# Antibody Fv designs against a YafQ family toxin

The starting antibody Fv covered the N-terminal strand and neighbouring helical surface of its target, a type II toxin-antitoxin system YafQ family toxin from Pseudomonadota. All structures and outcomes here were computed, with predicted interfaces scored and nothing measured.

Target sequence: MRTIKRSSQFKTDYKRELKGSHAKTLDADLRAAITLLASDSQLPEHYREHALTRNWGAAGDIHIHPDLVLIYAKPVDKGKGHKDLQILRLERIGSHSDLKL

Starting Fv: VH: EVQLQESGPSLVKPSQTLSLTCSVTGDSVSKREWSWIRKFPGNKLEYMGYIQSNGKTNYHPSLKSRISITRDTSKNQYYLQLNSVTTEDTATYYCASGDLDVWGAGTTVTVSS VL: DIVLTQSPATLSVTPGDSVSLSCRASQSLMFFIHWYQQKSHESPRLLIKYELDLESGIPSRFSGSGSGTDFTLSINSVETEDFGMYFCQQDEDELATFGGGTKLEIK

Predicted complex (target, then binder):
Amino acid sequence: MRTIKRSSQFKTDYKRELKGSHAKTLDADLRAAITLLASDSQLPEHYREHALTRNWGAAGDIHIHPDLVLIYAKPVDKGKGHKDLQILRLERIGSHSDLKL
Amino acid sequence: EVQLQESGPSLVKPSQTLSLTCSVTGDSVSKREWSWIRKFPGNKLEYMGYIQSNGKTNYHPSLKSRISITRDTSKNQYYLQLNSVTTEDTATYYCASGDLDVWGAGTTVTVSS
Amino acid sequence: DIVLTQSPATLSVTPGDSVSLSCRASQSLMFFIHWYQQKSHESPRLLIKYELDLESGIPSRFSGSGSGTDFTLSINSVETEDFGMYFCQQDEDELATFGGGTKLEIK
């Protein structure tokens, strides 16, 4: 399982979402998504992972709900024979409007 | 394999400065976050602060006026300095990695006249 | 500040018993809670990270569970090597906080 890191912006986003329309399910929804991402498991079709090619390198996004998007990155080892300890970085969480998507 | 070892005095007088050293082997002190934690009599743990790979520090608010965490990359060590100690600073002091997955053996410091 | 309250303070058991150790948070946590063991004269050892993830080398008799503000460390069939202190720990943005601990001792 990848080591999970959170950006400072993600932590701010998360505090906002705790006061939002998804507050009651937020922690359960995030656990389910992050567990799949951190274990490199196959994602449900409704998450629809998209590779973002610019600002985040190996970044991706999933739609936990139609209006709740998780942006993440999976930086990998740079070919130095170290393959088992990898990072899942949580970058942003929010609506399309809040994330300016 | 990363290993950490604390060293320093076991007895410090009130109002003096407590100074501890953590010796790091198996990793570079400049490439990770490193922390200090203490365990009081009665088994209460307190996270005192840490130093980031870029050299920036973050301290527990109750200690901020008297704590300093520094490092020396040439010796691969990092340090705790706690000024103006009282008997309430009597504890076992641990160095640890920033994510607390690797700990030193701990060193007991008594603050007494 | 997030306060973690562990209960019971002491739990006396016989080897072979199954036990549960409680950790309650003063506000809702995501799964960013971790469990540590500290045996006599040793440093703390990470057992479980992120509520559920067993650290490498930790026996499968240890497991975590919980939700919201209530978290549990379970030990299925306690062995003599398991006696000692157990701490929960949560991550904040900058600084960790720990629970007060539960002492697991032989009956």

Numbering runs sequentially along each chain. At the start, light-chain Met30 and Phe31 in CDR-L1 lay against the target's helices, while Phe32 and CDR-L2 Tyr50 met its strand. Light-chain Glu51 and Asp93 formed salt bridges with target Arg31 and Lys11, respectively. Each design was compared with the parent sequence, the best found up to that point.

1. Light-chain Phe32Asp ranked lower than the parent sequence. The phenylalanine had packed against target Ile4 and Arg6; aspartate formed a salt bridge with Arg6 but left Ile4. The pose shifted, and light-chain Asp93 lost its bonds to target Lys11. New polar contacts, here and elsewhere, apparently did not make up for these losses.

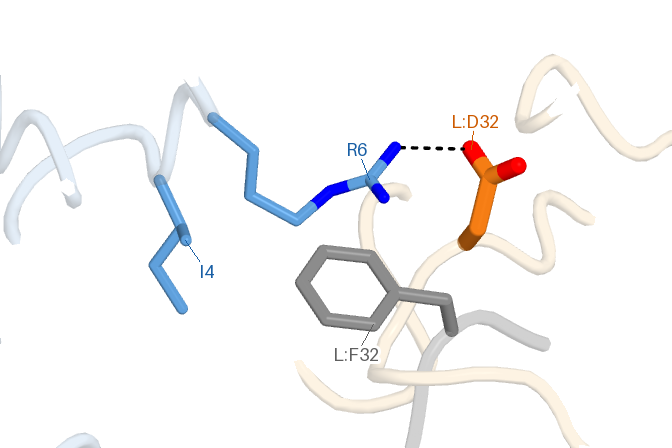
Light-chain Phe32Asp beside target Ile4 and Arg6, with the old side chain in gray, the new one in orange and target residues in blue. Here and below, any dashes link polar atoms that lie close in one sampled model; the discussion ignores those that don't recur across predictions.

2. Light-chain Ser28Arg with Phe31Leu was expected to hurt. Ser28 had only grazed target Asp27, and arginine made a salt bridge to it, while leucine kept the packing on target Arg31 and Ile34. However, the Fv shifted and light-chain Asp93 lost its hydrogen bond and salt bridge to target Lys11. Neither mutation could be blamed individually.

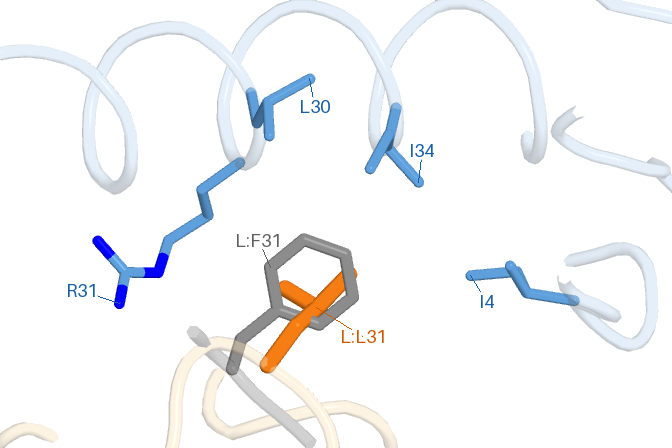
Light-chain Phe31Leu among target Ile4, Leu30, Arg31 and Ile34.

3. Light-chain Asp91Trp with Glu92Arg ranked far lower. These CDR-L3 acids had lightly touched target Arg6 and Lys11, respectively, and without them no reliable pose emerged. Putting bulk and positive charge beside basic target residues may have been the problem.

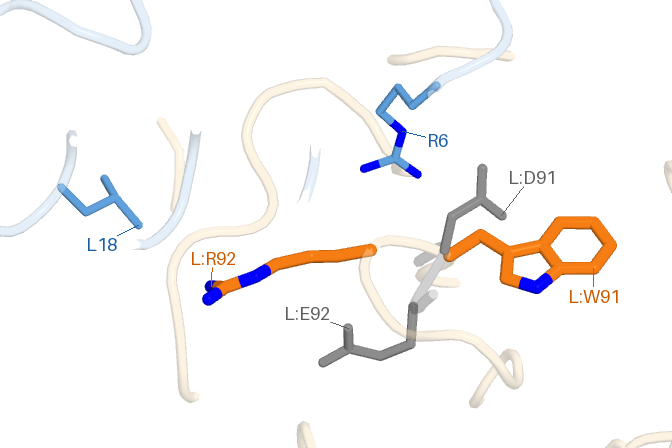
Light-chain Asp91Trp and Glu92Arg, laid onto the earlier design's pose, near target Arg6 and Leu18.

4. Light-chain Phe32Lys with Asp91Glu was expected to hurt badly. The complex could not be modelled with confidence. Glutamate preserved the charge at 91, but lysine replaced the ring on target Ile4 and Arg6 with a cation that Arg6 might repel.

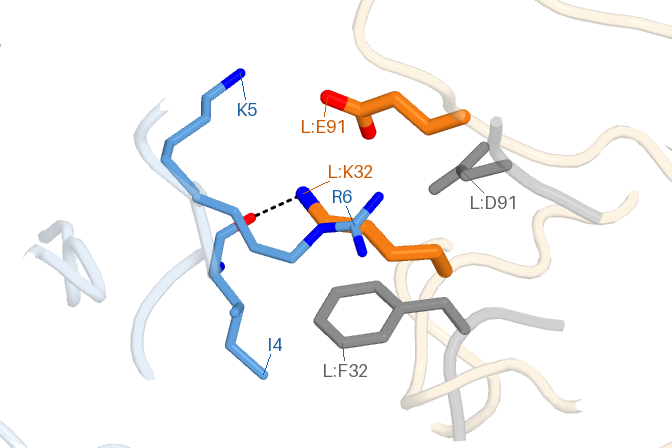
Light-chain Phe32Lys and Asp91Glu with target Ile4, Lys5 and Arg6.

5. Light-chain Leu29Phe with Phe31Tyr fell far below the parent sequence. Leu29 had made no consistent target contact, whereas Phe31 had rested on target Arg31 and Ile34. The pose became uncertain, perhaps because the larger side chains crowded the loop or the interface.

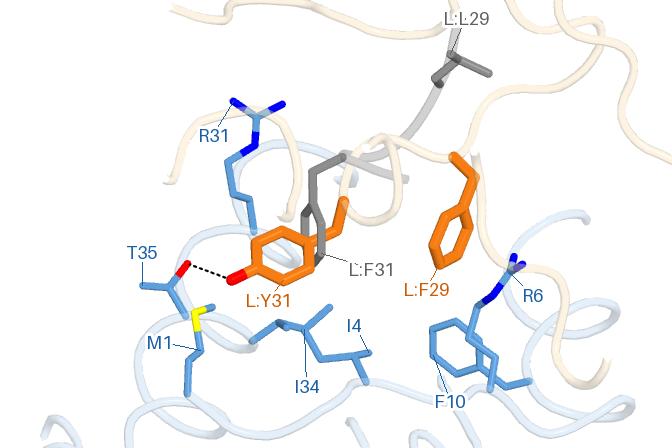
Light-chain Leu29Phe and Phe31Tyr with target residues including Phe10, Arg31 and Ile34.

6. Light-chain Ser28Gly with Phe32Asn ranked much lower. No dependable placement was found. Serine had contributed little at target Asp27, but glycine may have loosened CDR-L1, and small, polar asparagine was probably a poor substitute for the ring against target Ile4.

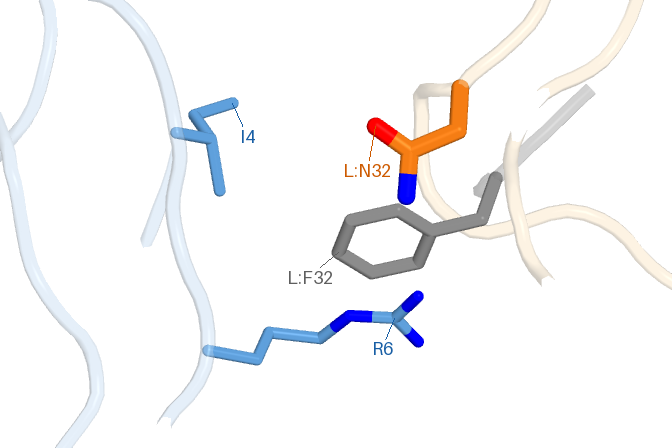
Light-chain Phe32Asn next to target Ile4 and Arg6.

7. Light-chain Met30His with Asp93Gln was expected to do considerable harm. Methionine had packed on target Tyr14, Asp27 and Leu30, and aspartate had paired with target Lys11. The mutations made the first site more polar and neutralised the second, and either could explain why the pose was left unresolved.

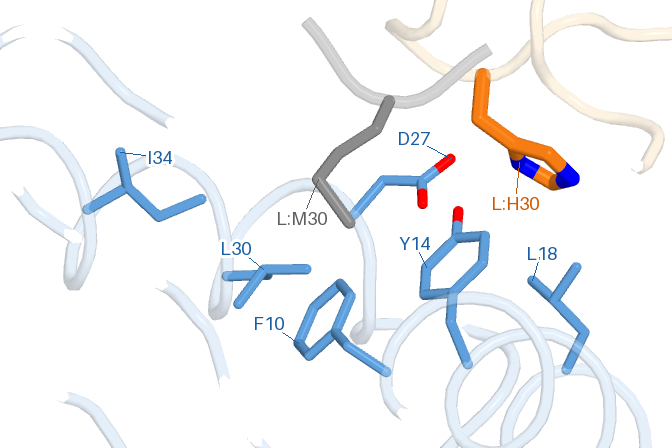
Light-chain Met30His with target residues including Tyr14, Asp27 and Leu30.

8. Light-chain Tyr50Met ranked far lower. Tyrosine had both packed on target Ile4 and hydrogen-bonded to its backbone. Methionine has neither the ring nor the hydroxyl, and this mutation alone left no trustworthy pose, suggesting that the tyrosine anchored the Fv to the strand.

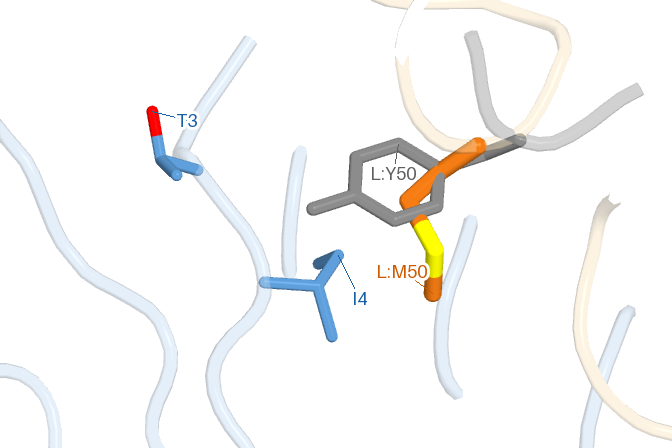
Light-chain Tyr50Met beside target Thr3 and Ile4.

9. Light-chain Phe31Trp with Asp93Glu was expected to hurt substantially. The model could not settle on a binding arrangement. Tryptophan may have been too large for the spot on target Arg31 and Ile34, or the longer acid may have disturbed the pairing with target Lys11.

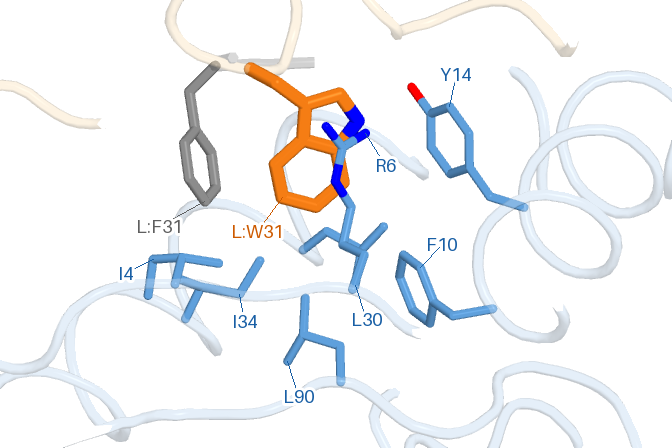
Light-chain Phe31Trp with target residues including Ile4, Leu30 and Ile34.

10. Light-chain Phe31Met ranked higher and became the parent sequence. Methionine kept the packing on target Arg31 and Ile34. Light-chain Glu51 gained packing against target Arg31, although light-chain Asp93 lost its backbone hydrogen bond to target Lys11. A flexible, unbranched side chain may have fitted the helix better than a rigid ring.

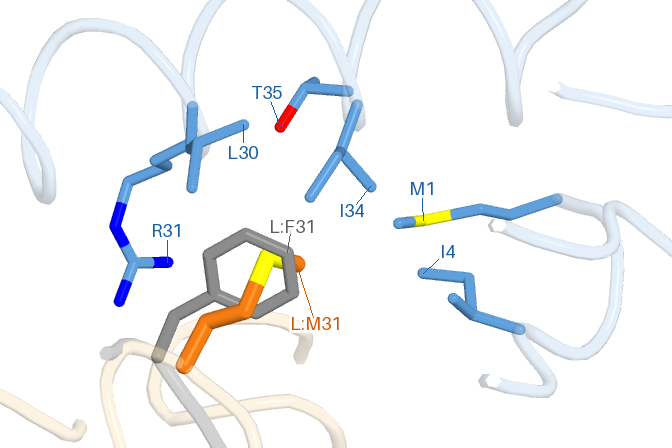
Light-chain Phe31Met with target residues including Leu30, Arg31 and Ile34.

11. Light-chain Phe32Gly ranked far below the new parent sequence. Removing the side chain took away its packing on target Ile4 and Arg6, and no convincing pose remained. As a lone mutation, it pointed directly to the importance of this phenylalanine.

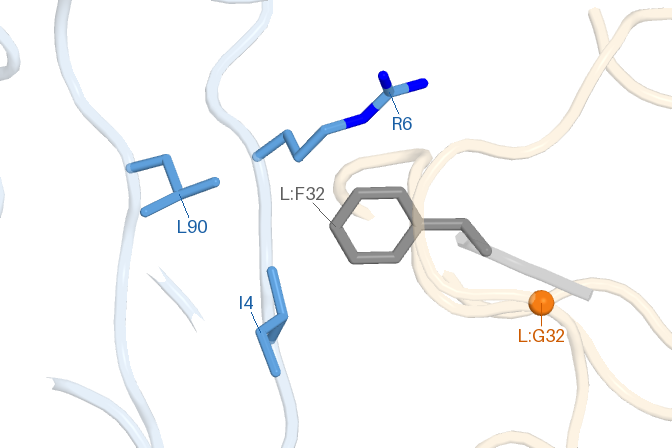
Light-chain Phe32Gly near target Ile4, Arg6 and Leu90.

12. Heavy-chain Asp99Thr with light-chain Met30Val was expected to hurt. The Fv adopted a different pose. Heavy-chain residue 99, in CDR-H3, went from brushing target Thr3 to packing on target Lys80, Gly81 and His82, with a backbone hydrogen bond to Lys80. Light-chain residue 30 left target Asp27 and Leu30 for Ala58, Ala59, Ala73 and Glu91, so the result said little about fit at the original site.

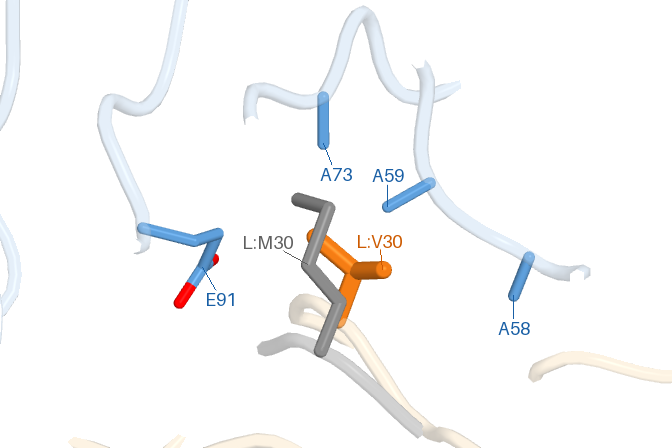
Light-chain Met30Val, with the old binder laid onto the new pose, near target Ala58, Ala59, Ala73 and Glu91.

13. Heavy-chain Arg32Trp with light-chain Asp91Thr ranked lower. In CDR-H1, tryptophan extended the arginine's contact with target Leu85 to Asp77 and His82. Threonine kept the backbone hydrogen bond that Asp91 made to target Arg6 in this parent sequence, but lost the salt bridge. The pose shifted and light-chain Glu51 and Leu52 stopped packing on target Arg31; together, these losses may have outweighed the gains.

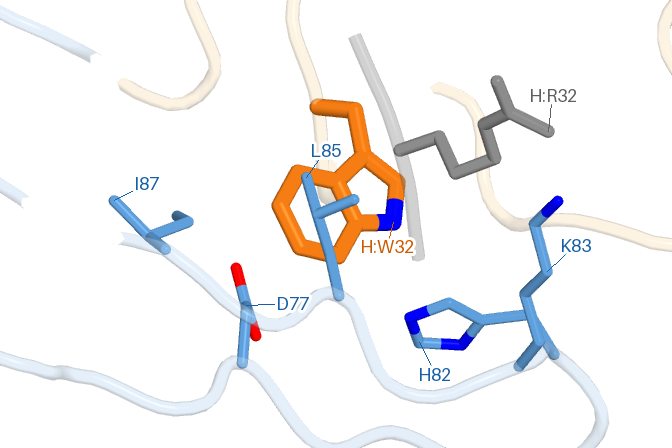
Heavy-chain Arg32Trp with target residues including Asp77, His82 and Leu85.

14. Light-chain Phe32Ile with Asp91Leu was expected to hurt severely. The pair removed the ring on target Ile4 and Arg6 along with the acid bridging to Arg6, and the predicted placement was unreliable. Aliphatic side chains may have offered too little to that charged residue.

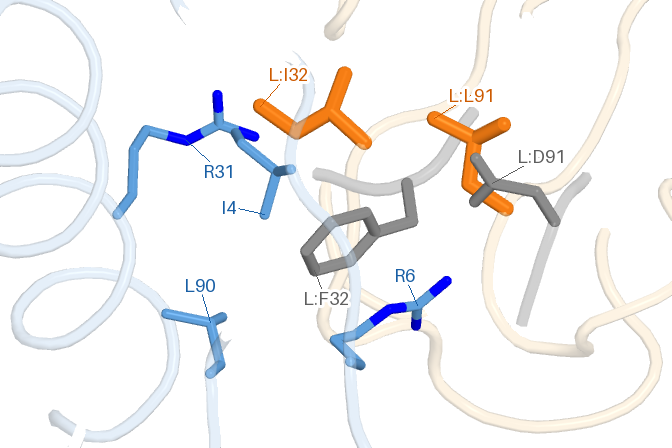
Light-chain Phe32Ile and Asp91Leu, laid onto the earlier design's pose, near target Ile4 and Arg6.

15. Heavy-chain Arg32Glu with light-chain Phe32Tyr ranked far lower. One mutation reversed the charge of a residue packed on target Leu85, and the other added a hydroxyl to the ring on target Ile4 and Arg6. With no credible pose, the cause remained unclear.

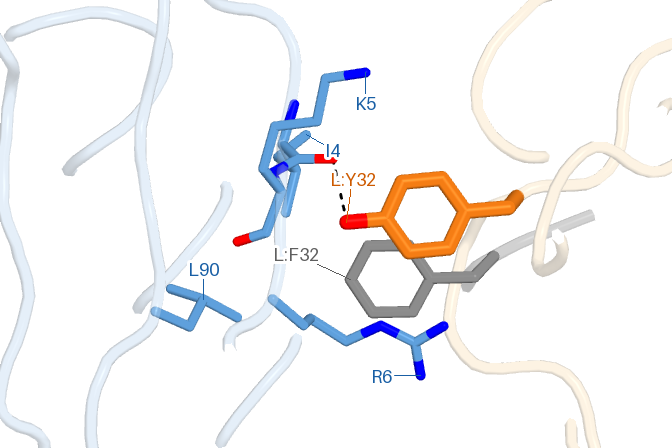
Light-chain Phe32Tyr with target Ile4, Lys5, Arg6 and Leu90.

16. Light-chain Met30Phe with Asp53Phe was expected to help, and both were carried forward. Met30 had touched target Asp27 and Leu30 in the parent sequence; phenylalanine also reached Tyr14, Arg31 and Ile34. In CDR-L2, Phe53 kept target Met1 and added Thr35. Light-chain Glu51 lost its packing on target Arg31, but broader nonpolar coverage plausibly compensated. The two mutations' shares could not be separated.

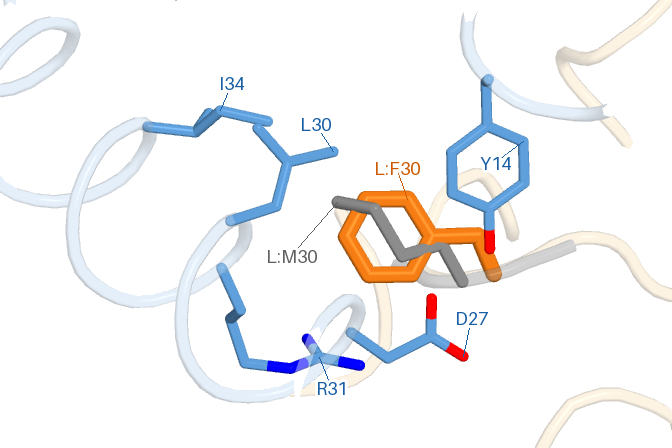
Light-chain Met30Phe among target Tyr14, Asp27, Leu30, Arg31 and Ile34.

17. Light-chain Phe53Leu ranked about level with the parent sequence, which was kept. Leucine still packed on target Met1 but no longer reached Thr35, suggesting that neither that contact nor an aromatic ring was essential here.

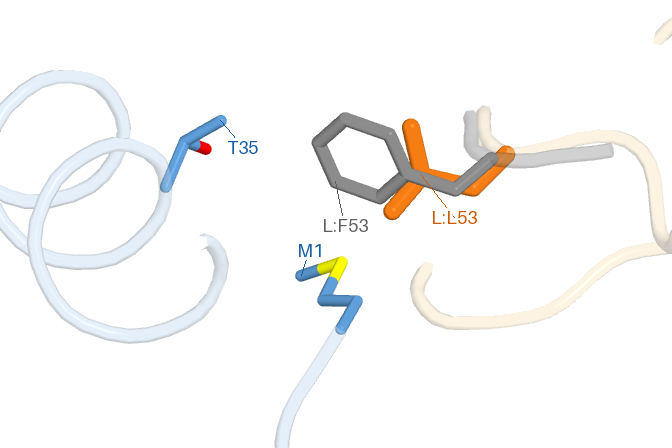
Light-chain Phe53Leu with target Met1 and Thr35.

18. Heavy-chain Lys31Arg with Asp99Asn ranked higher, and both mutations were retained. In CDR-H1, the lysine's salt bridge to target Asp77 gave way to arginine packing on target His82. Asparagine kept the hydrogen bond that Asp99 by then made to target Thr3 and also packed against it. A neutral amide may have suited this uncharged partner, though neither mutation was tested alone.

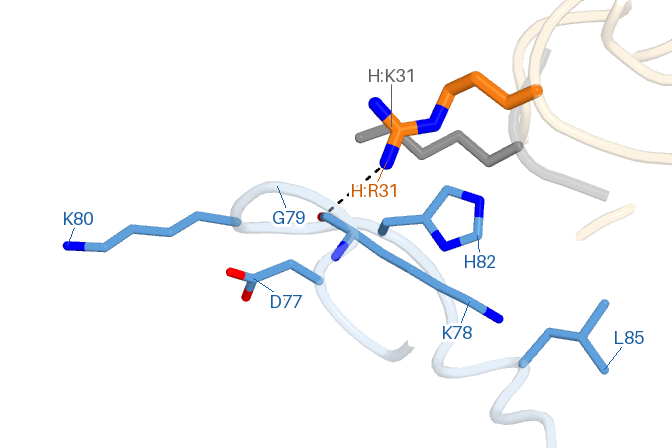
Heavy-chain Lys31Arg with target residues including Asp77, His82 and Leu85.

The best design overall combined light-chain Met30Phe, Phe31Met and Asp53Phe with heavy-chain Lys31Arg and Asp99Asn. It ranked far above the start, and its interface was predicted with confidence.

Final Fv: VH: EVQLQESGPSLVKPSQTLSLTCSVTGDSVSRREWSWIRKFPGNKLEYMGYIQSNGKTNYHPSLKSRISITRDTSKNQYYLQLNSVTTEDTATYYCASGNLDVWGAGTTVTVSS VL: DIVLTQSPATLSVTPGDSVSLSCRASQSLFMFIHWYQQKSHESPRLLIKYELFLESGIPSRFSGSGSGTDFTLSINSVETEDFGMYFCQQDEDELATFGGGTKLEIK

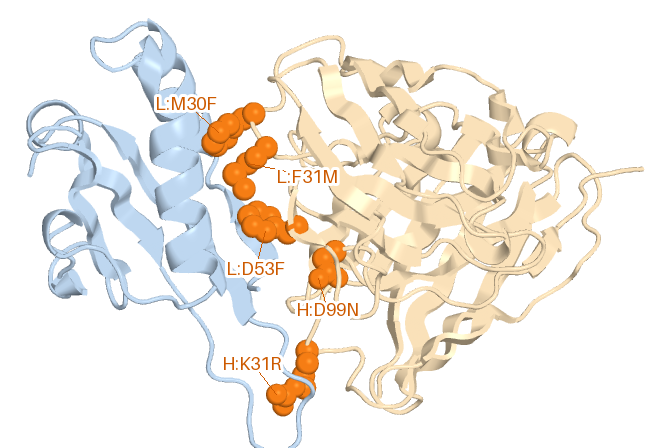
The final complex, with the target in pale blue, the binder in pale orange and side chains that differ from the start as orange spheres.

The predictions favored an interface carried mainly by the light chain. On the target's strand, they favored light-chain Phe32 against Ile4 and Arg6, and Tyr50 packing on Ile4 and bonding to its backbone. On the helices, they favored nonpolar light-chain residues: phenylalanine at 30 across target Tyr14, Asp27, Leu30 and Arg31, and flexible methionine at 31 on target Arg31 and Ile34. Phenylalanine and leucine served about equally at light-chain 53, over target Met1.

Around this core, acids met the target's basic residues in the final model: light-chain Glu51 paired with Arg31, light-chain Glu92 with Arg6, and heavy-chain Glu33 with Lys5. Heavy-chain Arg31 and Asn99, favored as a pair, rested on target His82 and Thr3.

The clearest things to avoid were replacing light-chain Phe32 or Tyr50. Larger rings at light-chain 31 and removal of CDR-L3 acids also ranked lower, though only in combination with other mutations. New salt bridges were not predicted to pay off when the pose shifted and existing contacts were lost.